# Substitutions in a nanobody against a DUF2007 domain-containing protein

The starting design is a nanobody (VHH) of 122 residues, and the prediction finds no reliable way to seat it on its target, a DUF2007 domain-containing protein from Flavobacteriales. All structures and effects on binding described here are computed, not measured.

Target sequence: MGLMKIFSGSEILAQALQAKIEAVGVNTIVKNNIQSAKLAGFGTADQAVEVFIQEIDFGKANPVIEEFRMSI

Starting nanobody sequence: QVQLQESGGGLVQAGGSLRLSCAASGTDFRFYTMGWYRQAPGKEREFVATITDRGSTNYADSVKGRFTISRDNAKNTVYLQMNSLKPEDTAVYYCAVSTAIGARSESDFNYWGQGTQVTVSS

Here is the predicted structure of the unmutated complex.
Amino acid sequence: MGLMKIFSGSEILAQALQAKIEAVGVNTIVKNNIQSAKLAGFGTADQAVEVFIQEIDFGKANPVIEEFRMSI
Amino acid sequence: QVQLQESGGGLVQAGGSLRLSCAASGTDFRFYTMGWYRQAPGKEREFVATITDRGSTNYADSVKGRFTISRDNAKNTVYLQMNSLKPEDTAVYYCAVSTAIGARSESDFNYWGQGTQVTVSS
């Protein structure tokens, strides 16, 4: 069972997506990389927050992901 | 199941051109970022080009002005037009697709093709 990344971006947008995905019954994992990205010299915090789901849940999550993509 | 199939690779002399194609099946890819990466023998796989669902493109500095990425959403296909080829462009070229919002790096690409060999002779 594998994890797949569905989002990379700001903390505010990550939290909004997470809420929408969890509303359809899909668990999420959020990884906050702000400190690691700065130390590695990537230079932007707006790409440091990542959201993951289980691959098996992609079918259920995908309509929510696509709607969110269109809204931003 | 998602499958990506590259084609169009081959042997070409320096200064020549090739057009790579990547046909995607198993889901609707019109909303995803698609791209090309390449790997030369003994080197790490490197970014070549991406095109977003909205048509925005990005290129590695080494290929800017010579390579053009495009997509045909009706055929679920992404293309790489490679002009003014150089021996250093010799590599296996991989098609890749990311389902992630905000994809910026190789690790954000979820689906990969088998690769197609491009060899540029001097």

Each design adds substitutions to the running best, which is initially the starting design, and is compared with it. CDR1, CDR2 and CDR3 are the nanobody's binding loops. Residues are numbered sequentially along each chain, not by an antibody scheme.

Design 1. F to Y at position 29 and R to K at position 30, both in CDR1, leave predicted binding about the same. These conservative substitutions keep an aromatic ring and a positive charge. The nanobody still has no dependable placement, so there are no contacts to interpret, and the starting design remains the running best.

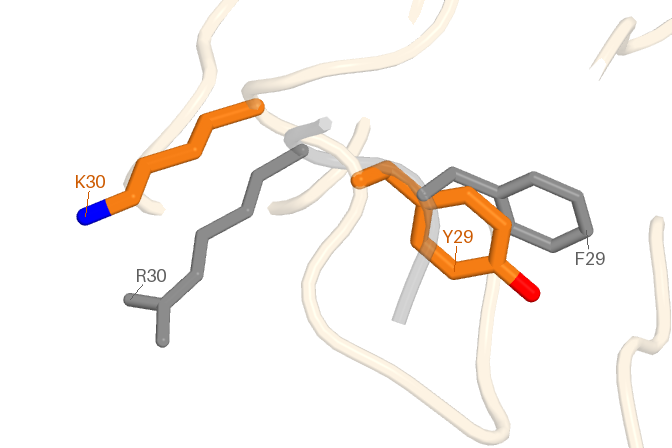
F to Y at 29 and R to K at 30, with old side chains gray and new ones orange; target residues, blue in the close-ups, are too distant to draw here. In every panel, a dashed line is a polar contact in that particular model; only those that persist from model to model count as bonds in the text.

Design 2. With Y to H at position 32 in CDR1 and N to L at position 110 in CDR3, the nanobody is predicted to bind worse. One ring becomes smaller and more polar, while an amide becomes hydrophobic. The pose stays uncertain, leaving the decline unexplained, and neither substitution is kept.

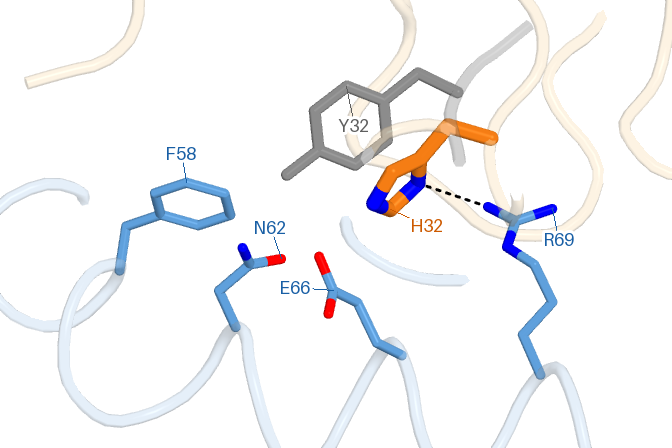
Y to H at 32, with target F58, N62, E66 and R69.

Design 3. S to N at position 107 and D to Y at position 108 reduce predicted binding. CDR3 loses a negative charge and gains bulk, but without a trustworthy pose neither change can be tied to the target's surface. The starting design stays.

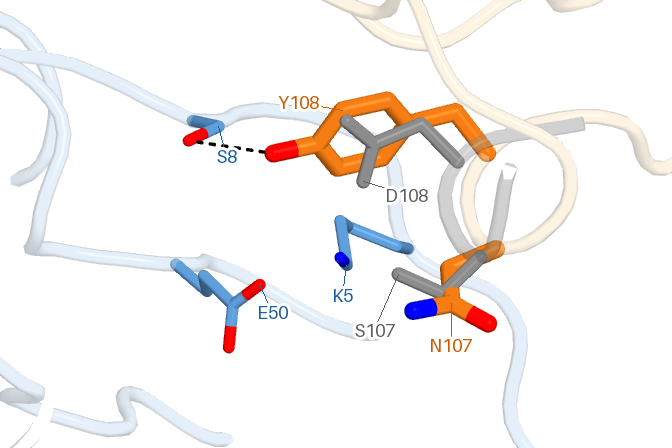
S to N at 107 and D to Y at 108, with target K5, S8 and E50.

Design 4. T to W at position 99 and S to Q at position 107 give what is expected to be a weaker binder. Both enlarge small CDR3 side chains. Whether they crowd the target is unclear, since the placement remains unresolved, and both are dropped.

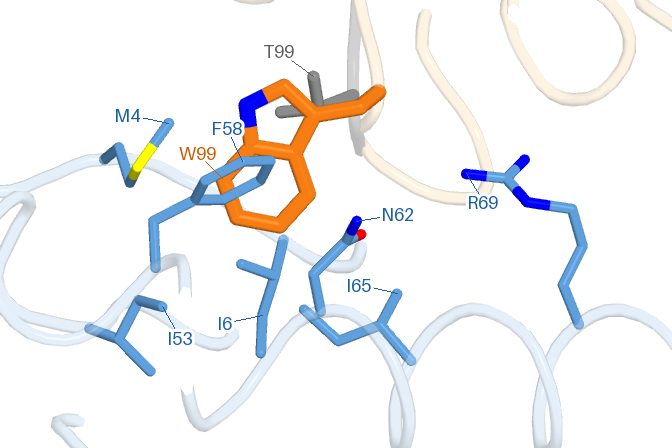
T to W at 99, with target residues including M4, I6, F58 and I65.

Design 5. R to N at position 104 and S to R at position 107 improve predicted binding. A positive charge moves along CDR3, and a credible pose emerges. The binder's N104 only grazes target K5 and S8, while its R107 lies near target K5 and K31. Like charges normally repel, so these contacts do not explain the gain. This design becomes the running best.

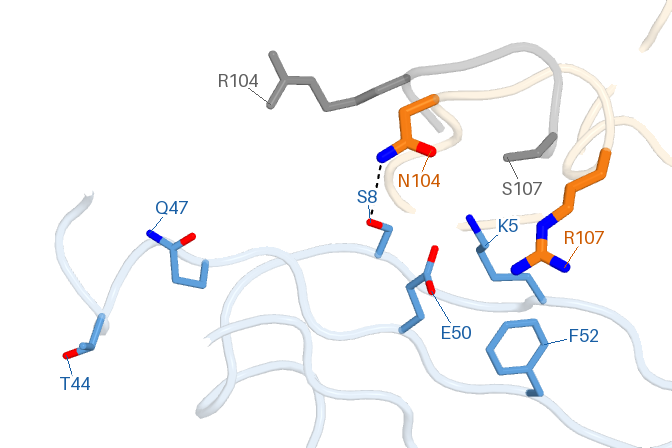
R to N at 104 and S to R at 107, with target residues including K5, S8, Q47 and E50.

Design 6. After D to I at position 28 and F to Y at position 29, the nanobody is predicted to bind far better. Neither CDR1 position had a consistent target contact before. Now I28 rests against F58 in the target's helix, and Y29 against target M4 and F58. Covering this hydrophobic patch plausibly helps, and isoleucine suits it better than a charged aspartate, though neither substitution is isolated.

The pose also shifts. The binder's F31 gives up contacts with target R69 and M70, and its Y32 trades a hydrogen bond to target E66 for packing against I65. In CDR2, D53 forms a salt bridge with target R69, although the binder's positive R54 also comes close to that arginine. Both substitutions are carried forward.

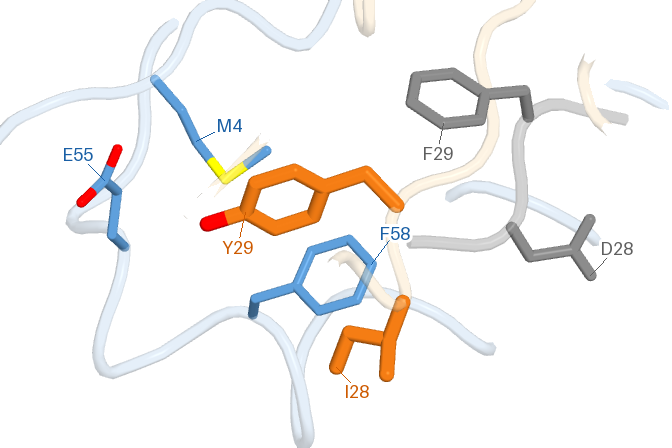
D to I at 28 and F to Y at 29, with the old binder laid onto the new pose beside target M4, E55 and F58.

Design 7. T to S at position 52 in CDR2 and N to P at position 104 in CDR3 reduce predicted binding. Position 52 loses its light touch on target R69, and position 104 loses its touch on target S8 while still brushing Q47. Such marginal contacts explain little, though proline may restrict the loop's shape. Design 6 remains the running best.

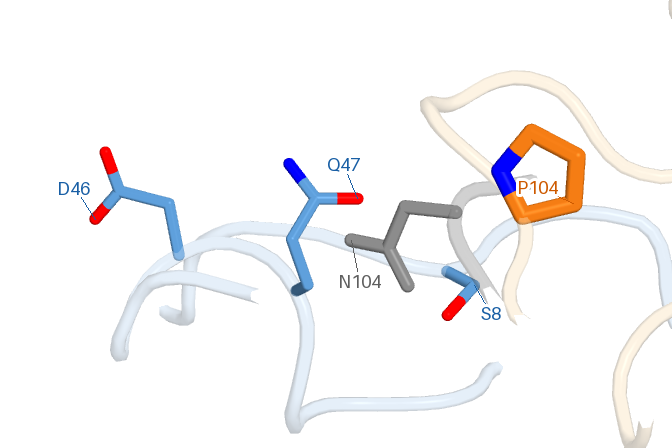
N to P at 104, with target S8, D46 and Q47.

Design 8. R to K at position 30 and N to R at position 104 yield a design expected to be a stronger binder. The restored R104 forms a salt bridge with target D46, where asparagine only skimmed S8 and Q47. Position 30 exchanges its salt bridge with target E66 for packing against F58 and E66.

Elsewhere, the binder's I28 extends its packing to target M4 and E55, and its A100 gains a backbone hydrogen bond with target K5. Its Y29 leaves target M4, and its D108 loses a hydrogen bond to target S8. The new charge pair and backbone pairing may outweigh the losses, but the credit cannot be divided. This is the new running best.

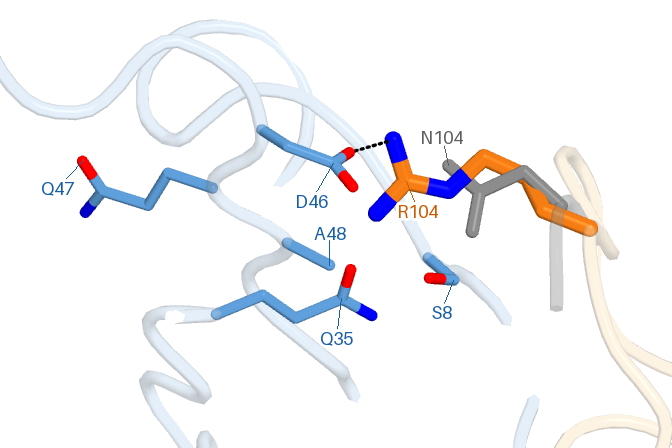
N to R at 104, with target S8, Q35, D46, Q47 and A48.

Design 9. With Y to V at position 29 and D to S at position 108, predicted binding is greatly reduced. Valine hardly reaches target F58, against which the tyrosine lay. Serine removes a possible repulsion from target E50, but also the salt bridge with target K5. Either lost contact could account for the drop, and design 8 stands.

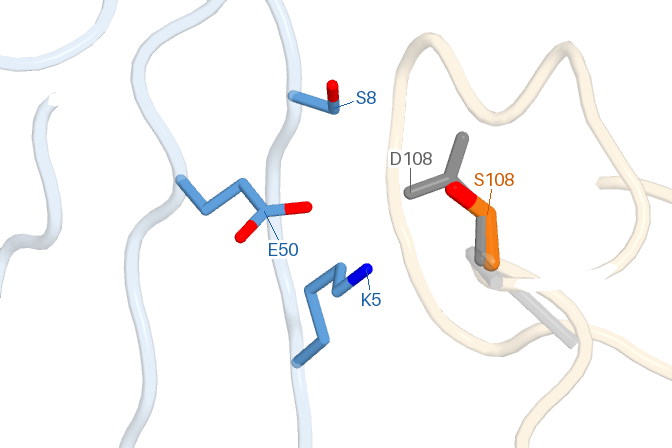
D to S at 108, with target K5, S8 and E50.

Design 10. The design with R to K at position 54 and G to S at position 102 is predicted to bind worse. In CDR2, lysine still lies against the like-charged target R69, but lacks arginine's hydrogen bonds to the backbone of target R69 and I72. It may thus keep the repulsion without the compensation. In CDR3, S102 makes only glancing contact with target F7 and S8. Neither substitution is kept.

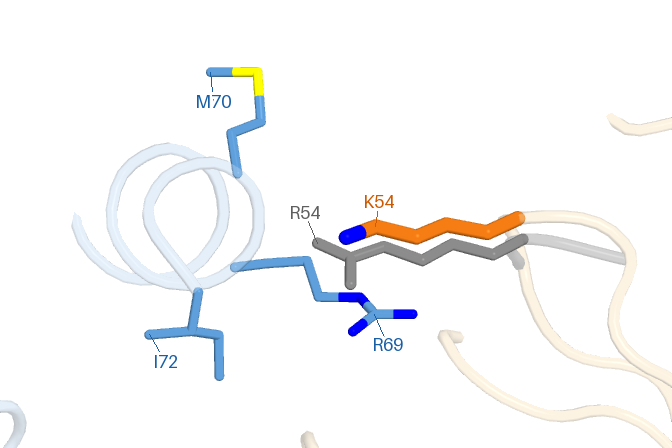
R to K at 54, with target R69, M70 and I72.

Design 11. T to V at position 27 and A to V at position 100 reduce predicted binding. In CDR3, V100 still meets target K5 and F7, but loses alanine's backbone hydrogen bond with K5 and its packing against I6. A branched side chain may fit poorly this close to the target strand. In CDR1, position 27 loses its faint contact with target F58, and I28 comes away from target M4, E55 and F58. The running best is unchanged.

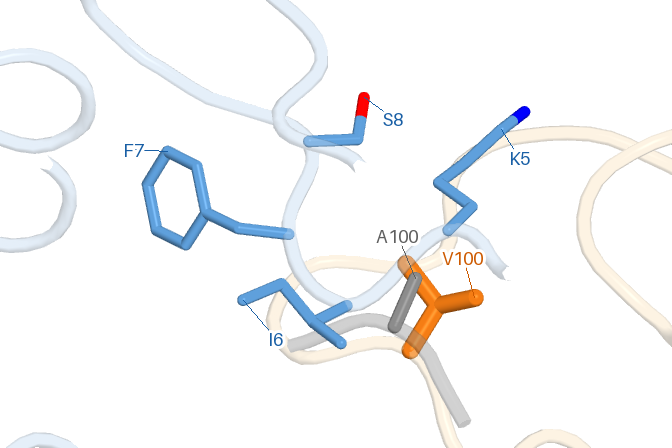
A to V at 100, with target K5, I6, F7 and S8.

Design 12. Combining T to V at position 27 with Y to S at position 32 is expected to make a much weaker binder. Serine loses the tyrosine's hold on target I65 and R69, and the binder's I28 again loses its packing. New contacts from V27 to target F58, F31 to target R69 and R104 to target Q47 apparently do not compensate. Since design 11 shares V27, the larger drop hints that the ring at 32 matters. Design 8 stays.

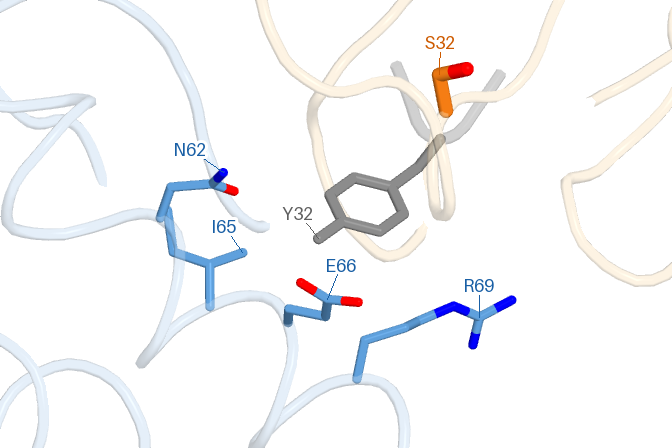
Y to S at 32, with target N62, I65, E66 and R69.

Design 13. D to N at position 53 and G to N at position 102 sharply reduce predicted binding. N53 has much the same shape as aspartate but no charge, and the salt bridge with target R69 disappears. The binder's R54 also loses its packing and hydrogen bond to that residue, and its K30 leaves target E66. N102 only brushes target F7 and S8, so the lost charge pair seems the likelier cause, although replacing glycine could strain CDR3. Both are discarded.

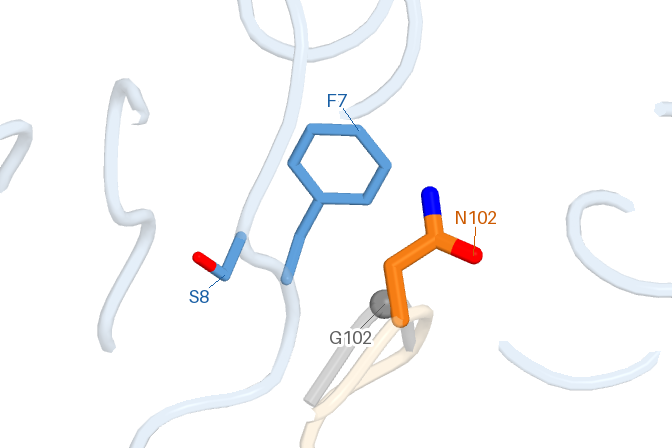
G to N at 102, with target F7 and S8.

Design 14. With Y to Q at position 32 and I to N at position 101, the nanobody is predicted to bind far worse. It can no longer be placed reliably. In the running best, both positions lean on target I65 and R69, while I101 also meets target F7 and pairs its backbone with I6 and S8. Polar amides probably suit this largely hydrophobic surface poorly. Design 8 is retained.

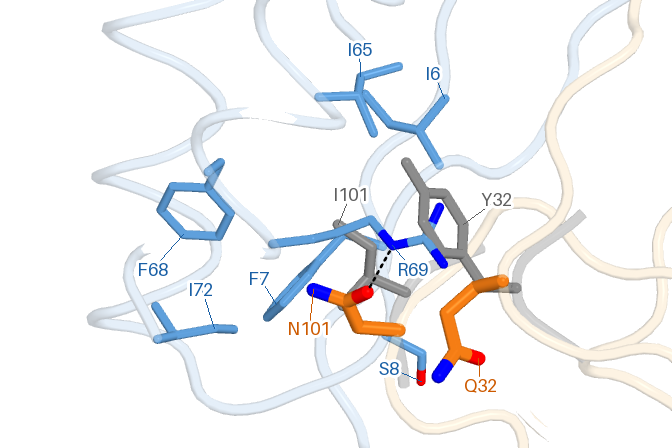
Y to Q at 32 and I to N at 101, with target residues including F7, I65, F68 and R69.

Design 15. Y to S at position 32 and Y to K at position 111 greatly reduce predicted binding. In CDR3, K111 makes a salt bridge with target E55 in place of tyrosine's hydrogen bond. However, S32 again has no lasting contact, the pose shifts, and the binder's I28 loses its packing, while its F31 and R104 settle against target E66 and Q47, respectively. A new salt bridge need not rescue a disturbed interface, and the pair is dropped.

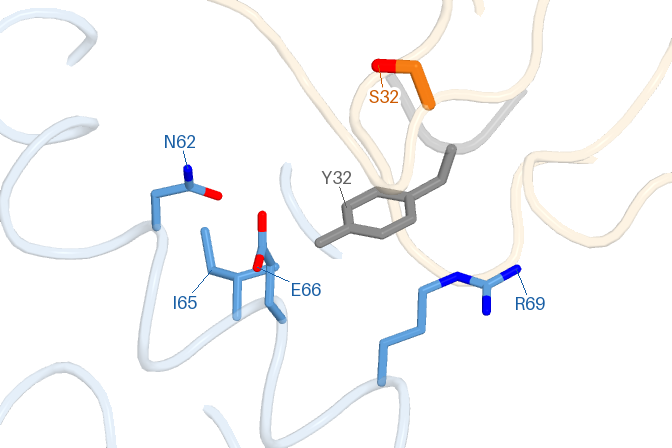
Y to S at 32, with target N62, I65, E66 and R69.

Design 16. Y to F at position 29 and A to S at position 100 produce what is expected to be a far weaker binder. One hydroxyl is removed and another added, yet the pose becomes uncertain. In the running best, Y29 meets target F58, and A100 nestles against target K5, I6 and F7. Together with design 11, this suggests that position 100 tolerates little extra bulk or polarity, though position 29 may contribute. Neither is carried forward.

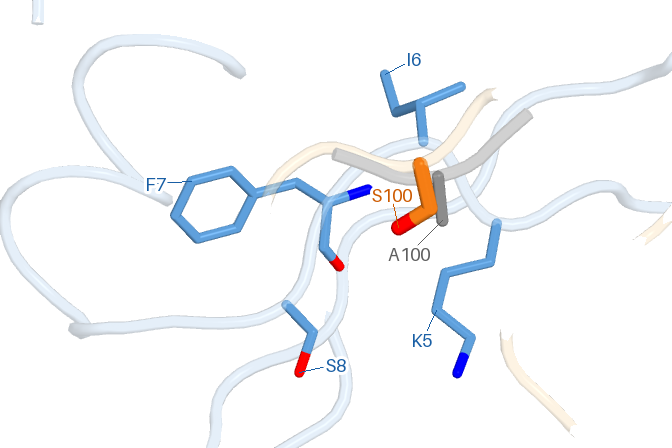
A to S at 100, with target K5, I6, F7 and S8.

Design 17. After R to F at position 104 and D to H at position 108, predicted binding is much reduced. The CDR3 salt bridges with target D46 and K5 give way to rings that only skim the surface. The binder's R54 also loses its hold on target R69 and I72, while its K30 gains a salt bridge with target E66 but nears the positive R69. Complementary charge appears to serve CDR3 better here than aromatic bulk. Design 8 stands.

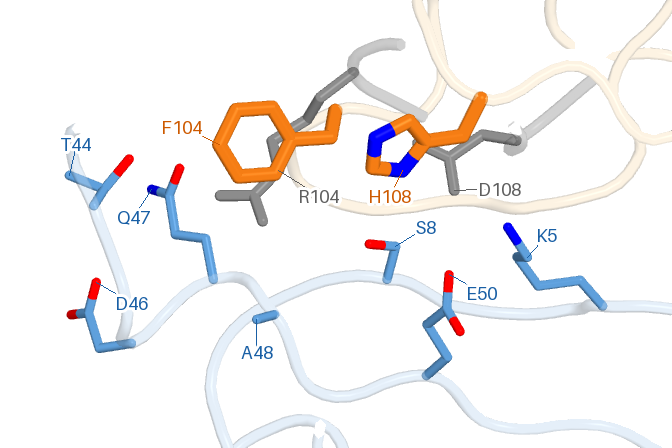
R to F at 104 and D to H at 108, with target residues including K5, D46, Q47 and E50.

Design 18. The design with Y to L at position 32 and Y to I at position 111 is predicted to bind far worse. Neither new side chain engages the target consistently, so their packing against target I65 and R69 and hydrogen bond to target E55 are lost. The pose shifts, and the binder's I28 loses its packing as its R104 meets target Q47. Hydrophobic character alone seems unable to replace these tyrosines, and neither substitution is kept.

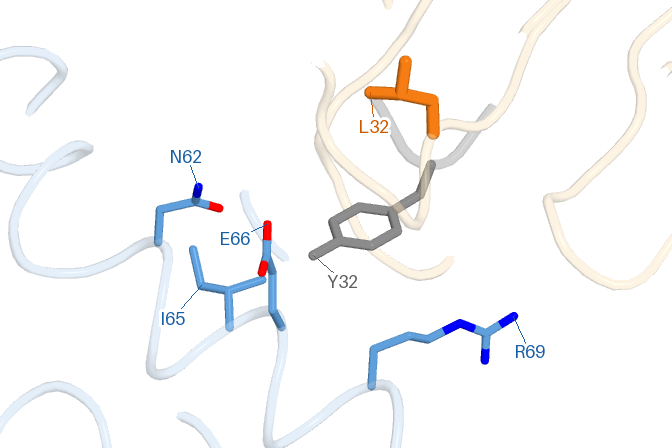
Y to L at 32, with target N62, I65, E66 and R69.

The overall best is design 8, which has a confidently modelled interface and is predicted to bind far better than the start. It carries D to I at position 28, F to Y at position 29, R to K at position 30 and S to R at position 107. Position 104 is back to its original arginine.

Final nanobody sequence: QVQLQESGGGLVQAGGSLRLSCAASGTIYKFYTMGWYRQAPGKEREFVATITDRGSTNYADSVKGRFTISRDNAKNTVYLQMNSLKPEDTAVYYCAVSTAIGARSERDFNYWGQGTQVTVSS

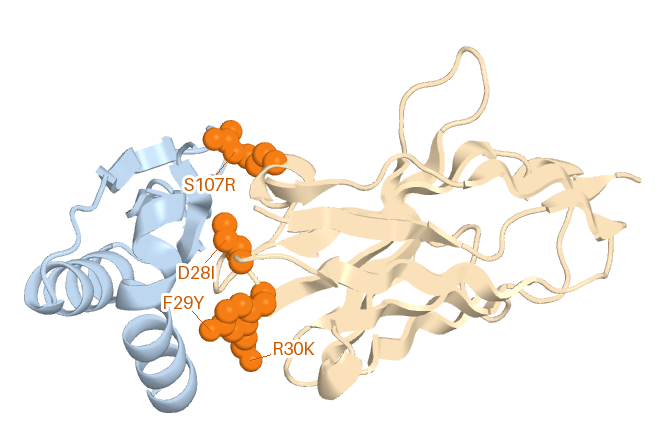
The whole final complex, with the target pale blue, the binder pale orange and side chains that differ from the start as orange spheres.

Against this target, the predictions favor a CDR1 that covers the patch around target M4 and F58, with hydrophobic I28, aromatic Y29 and the long side chain of K30. They also favor tyrosine at 32, against target I65 and R69. In CDR3, T99, a small A100 and a hydrophobic I101 lie along the target strand from M4 to S8 and hydrogen-bond to its backbone.

Around this core, the predictions favor matched polar partners: binder D53 with target R69, R104 with target D46, R107 with target E50 and D108 with target K5. The binder's R54 adds hydrogen bonds to the target backbone, and its Y111 bonds to target E55.

Because substitutions come in pairs, these preferences remain inferences. The predictions argue against replacing the ring at 32, enlarging 100, making 101 polar, shortening 54 to lysine, or removing the charges at 53, 104 and 108 once they have partners on the target.